Side chain swaps in a minibinder against a Clostridium Sua5 family protein

The target was a Sua5 family C-terminal domain-containing protein from Clostridium sp.: QDKQLRPNAPGMKYIHYAPNASLKIIKGDLNKTIEKINEMVQNYIDAEKKVGIIATDETINNYKKGEVVSIGSRKDLNTIAHNLFYVLRTFDEKNVDLILSEAFEEKDMGVAIMNRLKKSAGYDIINLD

The starting binder was a helical miniprotein of 63 residues: DIVDELKELASKSGPDYAFIRSMLEDAERSSKENGLTEEEREEGLQFVADLISDFKKSKEKEQ

This is the structural model for those sequences.
């Protein structure tokens, strides 16, 4: 996927905005999610891949490797909703090979957040529970 | 055009409209701070508009 054409030729693949890199959602217990993401990040780094991580203010310090970006606070899902598009764009600018994302409670604003995140991921979800 | 409709709603008073206004203002501010092109700004506004639309639909189903 040639990302350089995206700003000049927004196409039908951007009807549901998706980053250039593959996005995987890790869904489950938060502690298990953090453990799984750290494992996957290490495996991808060992394979010389550049990995982005979508974390929150509460979890960002649990990830020591990878390109970690906080999307906002789990205490206020509106902050996550505000940042979602721009965080996904940030990883396009960083030229990561893959993005791993925490999941969010599918209640209230979280329903809309997860609906958009799932579409951006092409519904690539790893369920831990 | 859902973006134009949301801009019109954001100009009204009340907590539901204040939320929409906040989302649109944050999208505009972020696009300026990140140096986005006009096309990228439009993509961002559309993304936010779609997210707000999904949220409103989910609240209607809770009725």
């Amino acid at each position: 996927q040639d990302k350089q054409l995206r700003p000049n030729a927004p196409g039908m693949k951007y009807i549901h905005y998706a980053p250039n890199a593959s996005l995987k959602i890790i869904k489950g217990d938060l502690n298990k999610t953090i453990e799984k993401i750290n494992e996957m990040v290490q495996n991808y780094i060992d394979a010389e891949k550049k990995v982005g991580i979508i974390a929150t203010d509460e979890t960002i310090n649990n990830y020591k490797k990878g390109e970690v970006v906080s999307i906002g606070s789990r205490k206020d899902l509106n902050t996550i909703a505000h940042n979602l598009f721009y965080v996904l764009r940030t990883f396009d600018e960083k030229n990561v090979d893959l993005i791993l994302s925490e999941a969010f409670e599918e209640k209230d604003m979280g329903v809309a957040i997860m609906n958009r995140l799932k579409k951006s991921a092409g519904y690539d979800i790893i369920n831990l529970d | 055009d859902i973006v134009d409709e949301l801009k019109e709603l954001a100009s009204k008073s009340g907590p539901d409209y204040a939320f929409i206004r906040s989302m649109l203002e944050d999208a505009e501010r972020s696009s300026k701070e990140n140096g986005l092109t006009e096309e990228e700004r439009e993509e961002g506004l559309q993304f936010v508009a779609d997210l707000i639309s999904d949220f409103k639909k989910s609240k209607e189903k809770e009725q």

The site lay mainly on two helical stretches of the target, around N78 to R89 and M109 to R116. The binder's second helix ran past target H82 and Y86, while its third set F47 and L51 against largely nonpolar surface and paired acidic side chains with target R89 and R116. All structures and binding effects described here were computed, not measured.

The first design, D26T+E43R+L51P, was predicted to be severely damaging. Binder D26 had hydrogen bonded to target H82, E43 had rested on target F85, and L51 had sat against target A81, A112 and R116. The variant could not be placed reliably. Proline probably disrupted the third helix, though the other swaps may have contributed.

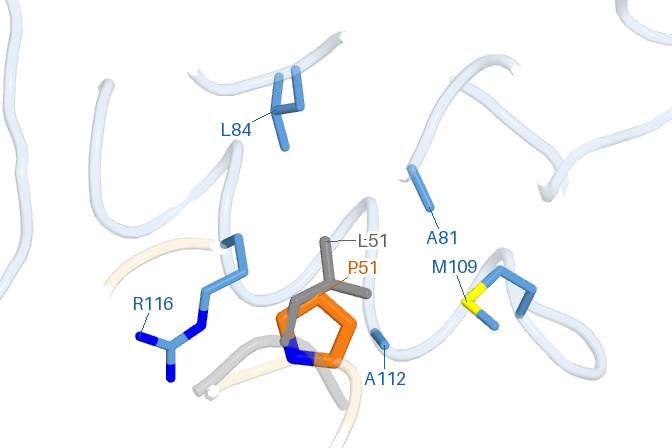
L51P laid onto the earlier pose, with the old side chain gray, the new one orange, and target residues including A81, A112 and R116 blue. The close-ups each come from a single predicted structure, whose polar contacts are dashed; some don't hold up in repeat predictions, and the text doesn't count them.

A27S+L36I+F47H+S58I came out behind the starting design in the prediction, with no dependable binding position. Binder F47 had occupied a patch formed by target Y17, L84, F85, L88 and R116. A smaller, more polar histidine plausibly suited it poorly, but the swaps facing target Y86 and V111 clouded that reading.

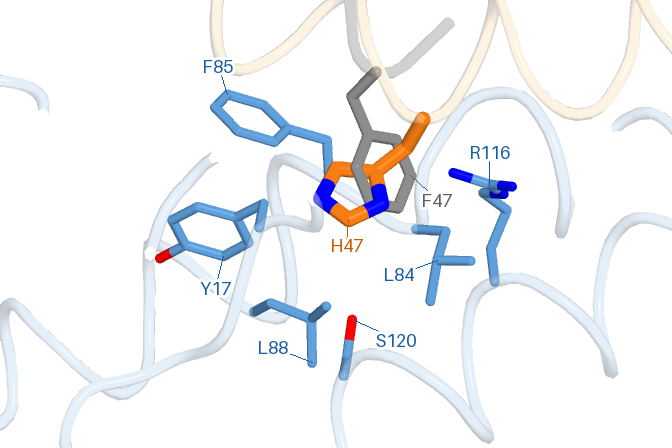
F47H overlaid on the earlier pose near target Y17, L84, F85 and L88.

E39D+F47E+S58A was predicted to be damaging, and its placement was uncertain. In the binder's third helix, E39 had lacked a steady partner and S58 had touched target V111. The likeliest problem was glutamate at 47, since burying a charge among nonpolar groups is costly.

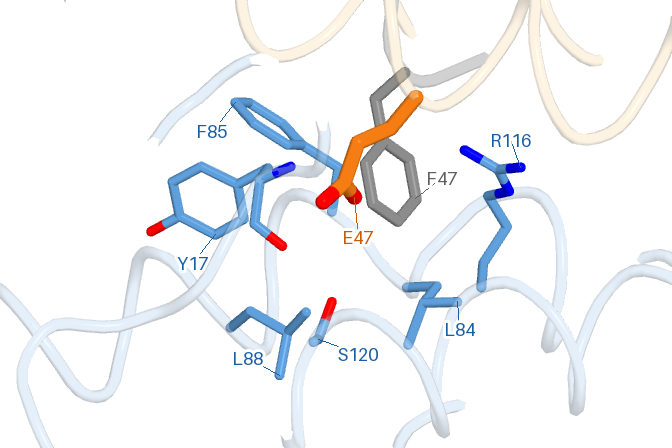
F47E overlaid on the earlier pose near target Y17, L84, F85 and R116.

Q46Y+F47M+S53Y+D54E came out far ahead in the prediction and became the best design so far. Binder M47 retained target Y17, L84, F85 and R116, perhaps fitting them more easily than a rigid ring. Neither new tyrosine on the third helix made steady contact, and E54 kept only target A112. Elsewhere, binder S30 gained a hydrogen bond to target N83 as D26 lost its bond to target H82. No single swap could be credited.

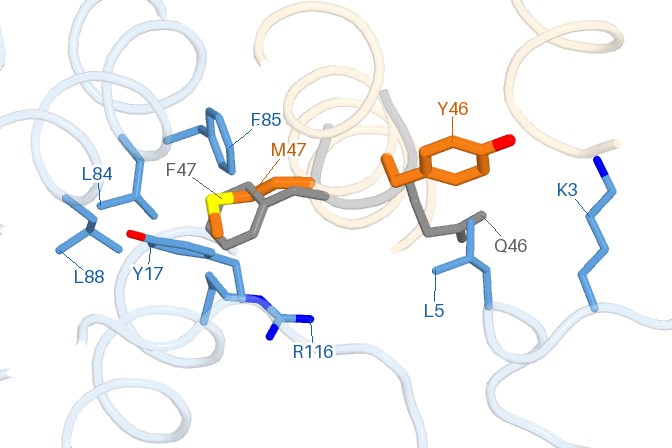
F47M and Q46Y with target Y17, L84, F85 and R116.

Built on that design, D26S+N34D+E40M+E43I was predicted to be highly damaging and gave no trustworthy complex. Binder E40 and E43, early in the third helix, had formed salt bridges with target R89, which nonpolar replacements cannot do. That may have mattered, as may the second-helix changes facing target H82 and Y86.

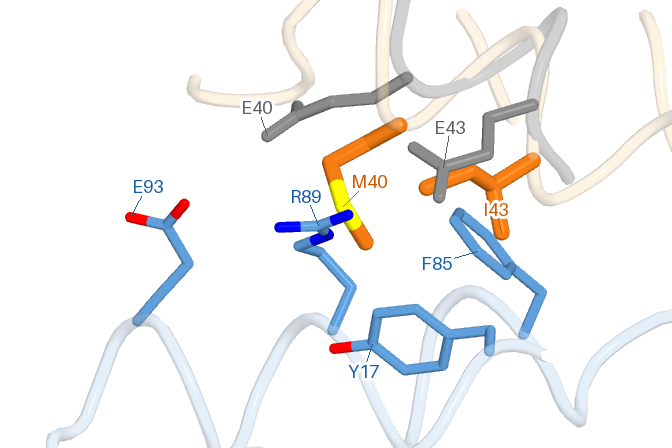
E40M and E43I laid onto the earlier pose beside target F85, R89 and E93.

F19W+G44S+L51I was predicted to be advantageous and took over as the best design so far. Binder I51 kept leucine's contacts and also reached target I113, while S44 settled against target F85, which glycine had only grazed. Closer packing along the third helix may explain the gain. On the second helix, W19 touched target M109 less than phenylalanine had.

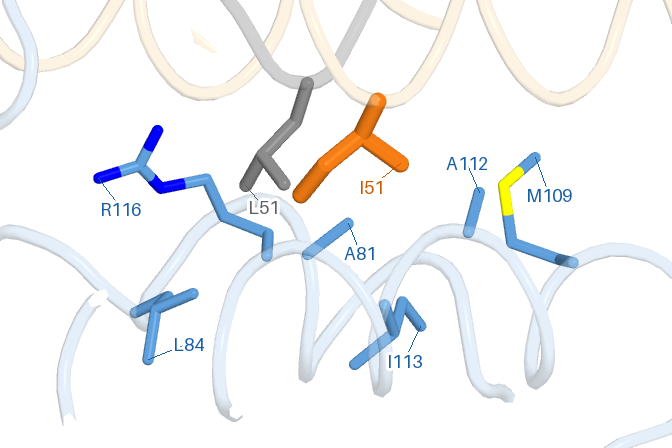
L51I among target A81, A112, I113 and R116.

With L36M+F55I, the binder came out far behind in the prediction. In its loop, M36 held target Y86 but lost F85. Late in its third helix, I55 held target M109 but lost D108, and nearby I51 parted from target A112. Both swaps preserved nonpolar character, suggesting that shape mattered too.

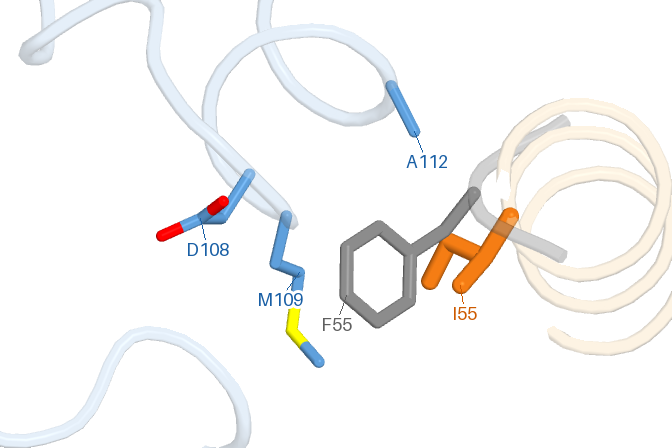
F55I beside target D108, M109 and A112.

E40D+E43Y+V48A+F55Y was predicted to be tolerated, with no real gain, and was not kept. Binder Y43 spread from target F85 onto K13, Y14 and Y17, D40 preserved the salt bridge to target R89, and Y55 matched phenylalanine's contacts. Any benefit may have been offset by A48 losing target H82 and D40 lying near the like charge of target E93.

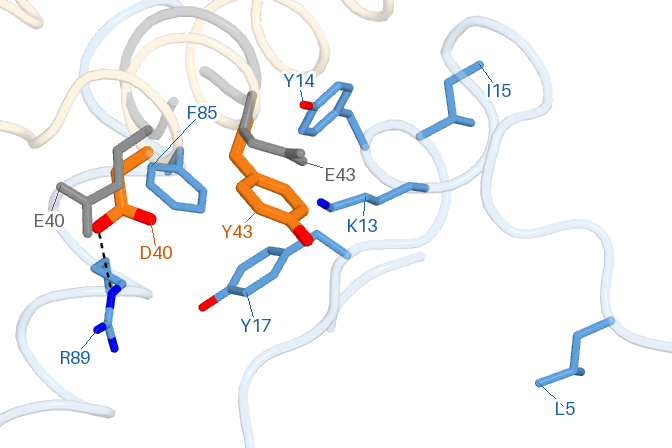
E43Y and E40D with target K13, Y14, Y17, F85 and R89.

M23F+E43Q came out ahead in the prediction, making it the best design so far. On the binder's second helix, M23 had touched target N78 and M109. Phenylalanine added target A81 and H82, with a backbone hydrogen bond to the latter, although binder D26 drew away from H82. Q43 stayed on target F85. The broader ring seemed the likelier contributor, but it was not tested alone.

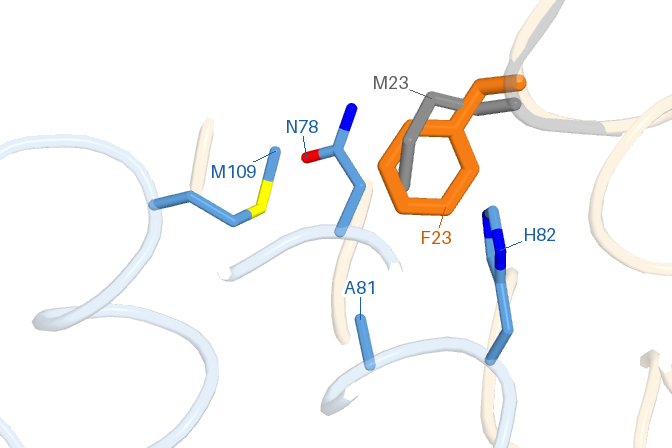
M23F among target N78, A81, H82 and M109.

S30A+N34D+I51L+E54Q was predicted to be very damaging, leaving the binding position unresolved. Binder S30 and N34 had hydrogen bonded to target N83, and E54 had paired with target K119. Leucine had served at 51 in earlier designs, so suspicion fell more on the lost hydroxyl and altered charges.

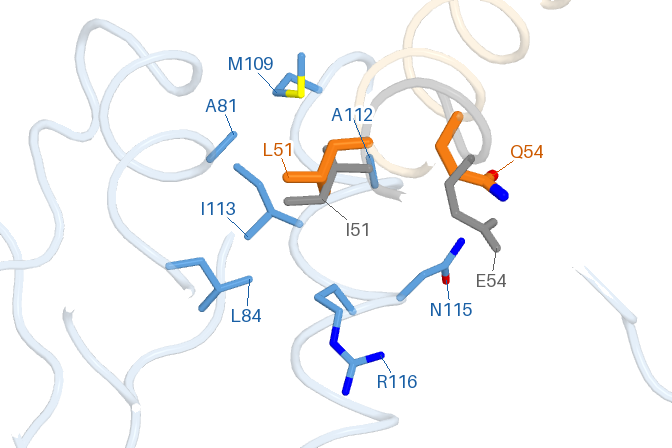
I51L and E54Q near target A81, A112, N115 and R116.

I2V+F55Y came out about level in the prediction and was set aside. Shortening I2 in the binder's first helix lost target Y14, which binder Q43 picked up. Y55 lay against target D108 and M109 as before, suggesting room for a hydroxyl on the ring.

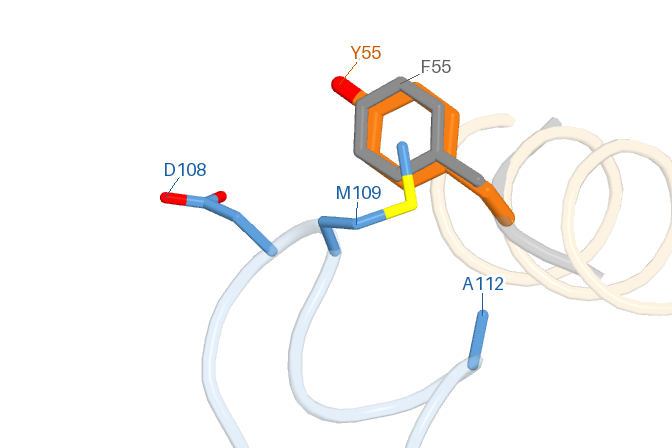
F55Y beside target D108, M109 and A112.

N34H+L36F+F55Y fell far behind the best design so far in the prediction. Binder F36 still met target F85 and Y86, but positions 30 and 34 lost their hydrogen bonds to target N83, and A27 left target H82. A bulkier loop residue might have nudged the adjoining second helix.

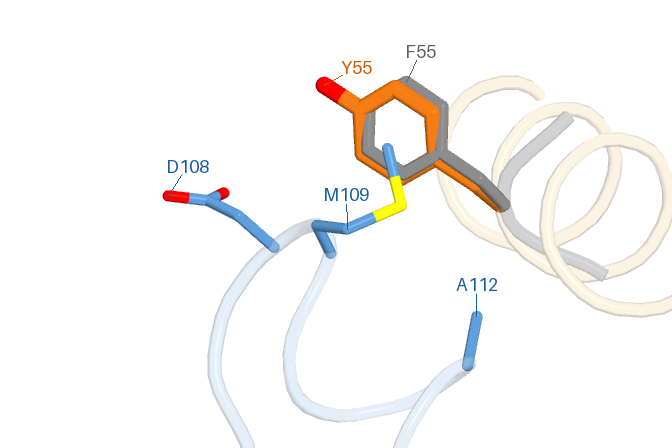
F55Y with target D108, M109 and A112.

S44F+I51Q was predicted to be strongly damaging, and no reliable arrangement emerged. Binder S44 had fitted against target F85, where a large ring might not find room. Glutamine at 51 meanwhile put a polar amide where isoleucine had covered target A81, A112 and R116. Either could have been responsible.

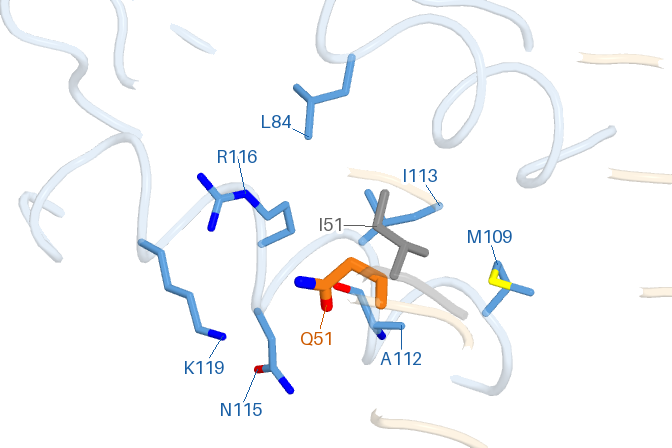
I51Q laid onto the earlier pose near target A112, I113 and R116.

D26A+S30V+F55Y was predicted to be tolerated but was not carried forward. Binder position 26 only brushed target H82 before and after, and Y55 kept the ring's usual partners. V30 traded serine's hydrogen bond to target N83 for contact with H82, so that bond appeared replaceable.

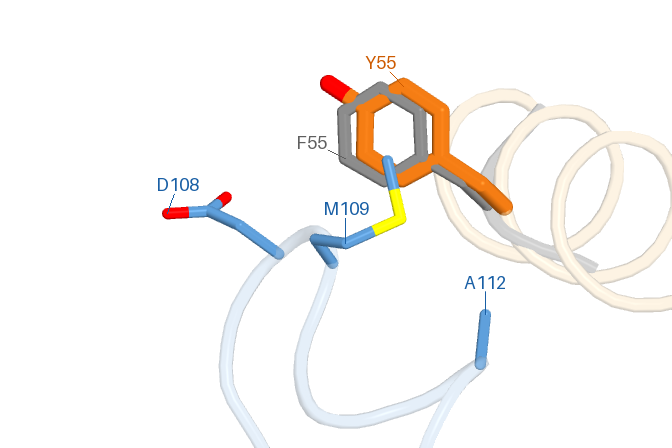
F55Y next to target D108, M109 and A112.

N34H+F55Y came out roughly even in the prediction, leaving the best design so far unchanged. Binder H34 stayed on target Y86 and gave up its bond to N83 at no evident cost. This design differed from N34H+L36F+F55Y only by retaining L36, which tied that earlier large drop to L36F in this background.

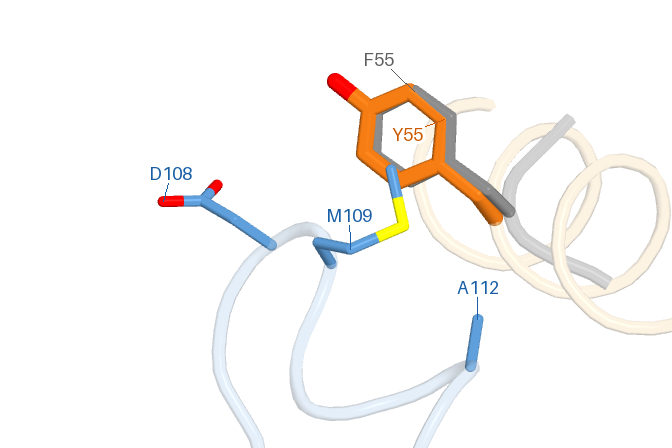
F55Y near target D108, M109 and A112.

A27L+L36E+D50Q was predicted to be heavily damaging. Binder E36 gained a salt bridge to target R89 but abandoned F85 and Y86. Q50 exchanged salt bridges with target R116 and K119 for a hydrogen bond and packing with R116. Although L27 still touched target H82, the second helix lost its bonds to target N83, and F23 slipped off target M109. The new charge pair apparently could not repay these losses.

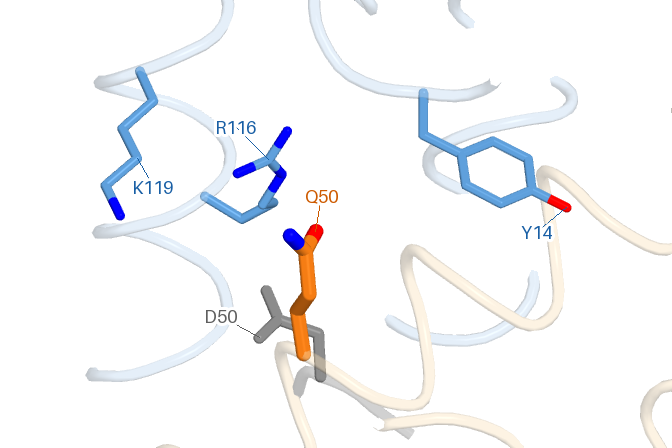
D50Q with target Y14, R116 and K119.

For A27R+Y46W+M47I+E54D, the prediction put the binder far behind, without a credible docking position. Arginine added bulk and charge where binder A27 had met target H82, and tryptophan enlarged the ring facing target Y14. Branched isoleucine may have fitted the patch around target L84 poorly, and aspartate had less reach toward target K119. These effects could not be separated.

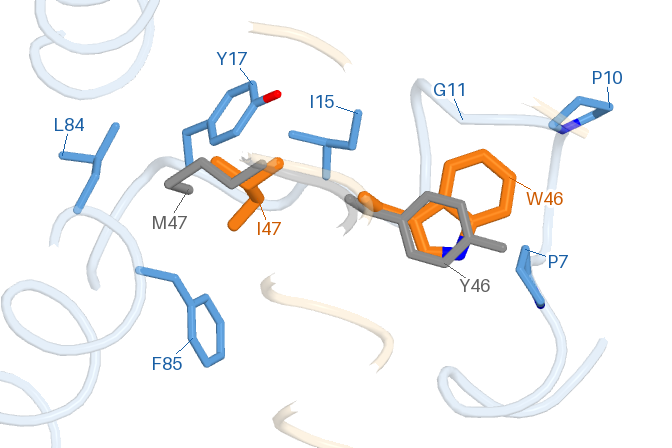
M47I and Y46W overlaid on the earlier pose near target I15, Y17, L84 and F85.

N34H+L36F+S44N+F55Y was predicted to be damaging. Binder N44 remained on target F85, but A27 lost target H82, S30 lost target N83 and I51 lost target A112. This largely echoed the earlier L36F design, though the contacts did not explain why the drop was smaller with S44N added.

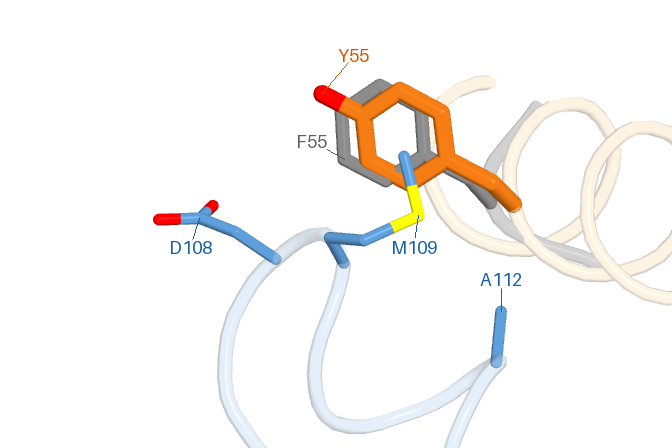
F55Y alongside target D108, M109 and A112.

I2Y+E40S+E54D+S58F came out far behind in the prediction. The shorter S40 and D54 lost their respective salt bridges to target R89 and K119, Y2 left target Y14, and binder L36 came off target F85. D54 gained a hydrogen bond to target N115 and F58 covered target D108 and V111, but this was seemingly too little compensation.

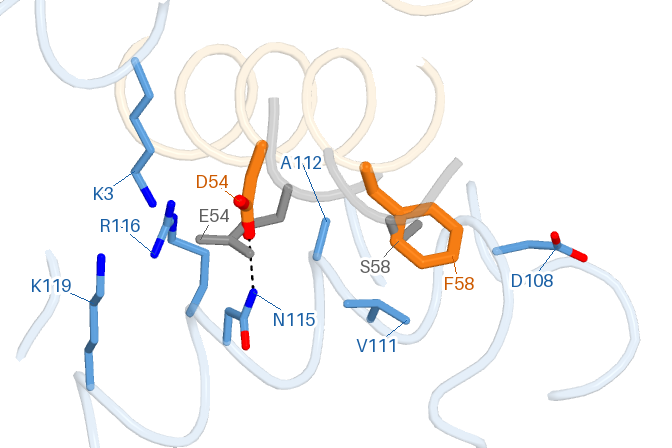
E54D and S58F with target D108, V111, N115 and K119.

The best design overall, predicted to be far ahead of the start, combined Q46Y+F47M+S53Y+D54E, F19W+G44S+L51I and M23F+E43Q, and its interface was modelled with confidence.

Its sequence was: DIVDELKELASKSGPDYAWIRSFLEDAERSSKENGLTEEEREQSLYMVADIIYEFKKSKEKEQ

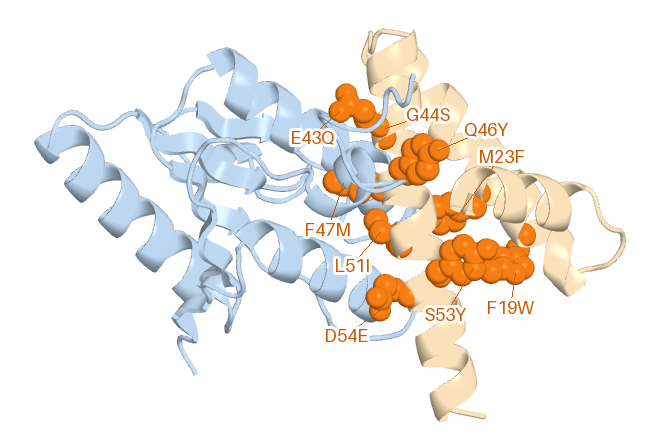
The whole final complex, with the target pale blue, the binder pale orange and side chains that differ from the start as orange spheres.

The predictions favored a binder with a closely fitted nonpolar center: methionine at 47 against target Y17, L84 and F85, isoleucine at 51 against target A81 and A112, and phenylalanine at 23 spanning target N78, H82 and M109. Each arrived with other swaps, so their individual shares remained uncertain. On either side, they favored leucine at 36 against target F85 and Y86, and an aromatic ring at 55, phenylalanine or tyrosine, against target D108 and M109.

Around that center, the favored binder had acidic side chains at 40, facing target R89, and at 50 and 54, facing the target's R116 and K119 region, with small residues at 27 and 44. Positions 26, 30, 34 and 43 accepted some variety. The clearest single swap to avoid was L36F. On the weaker evidence of combined swaps, the predictions also argued against proline or glutamine at 51, histidine, glutamate or isoleucine at 47, aspartate at 34, losing the ring at 55, and removing the charges at 40, 50 and 54.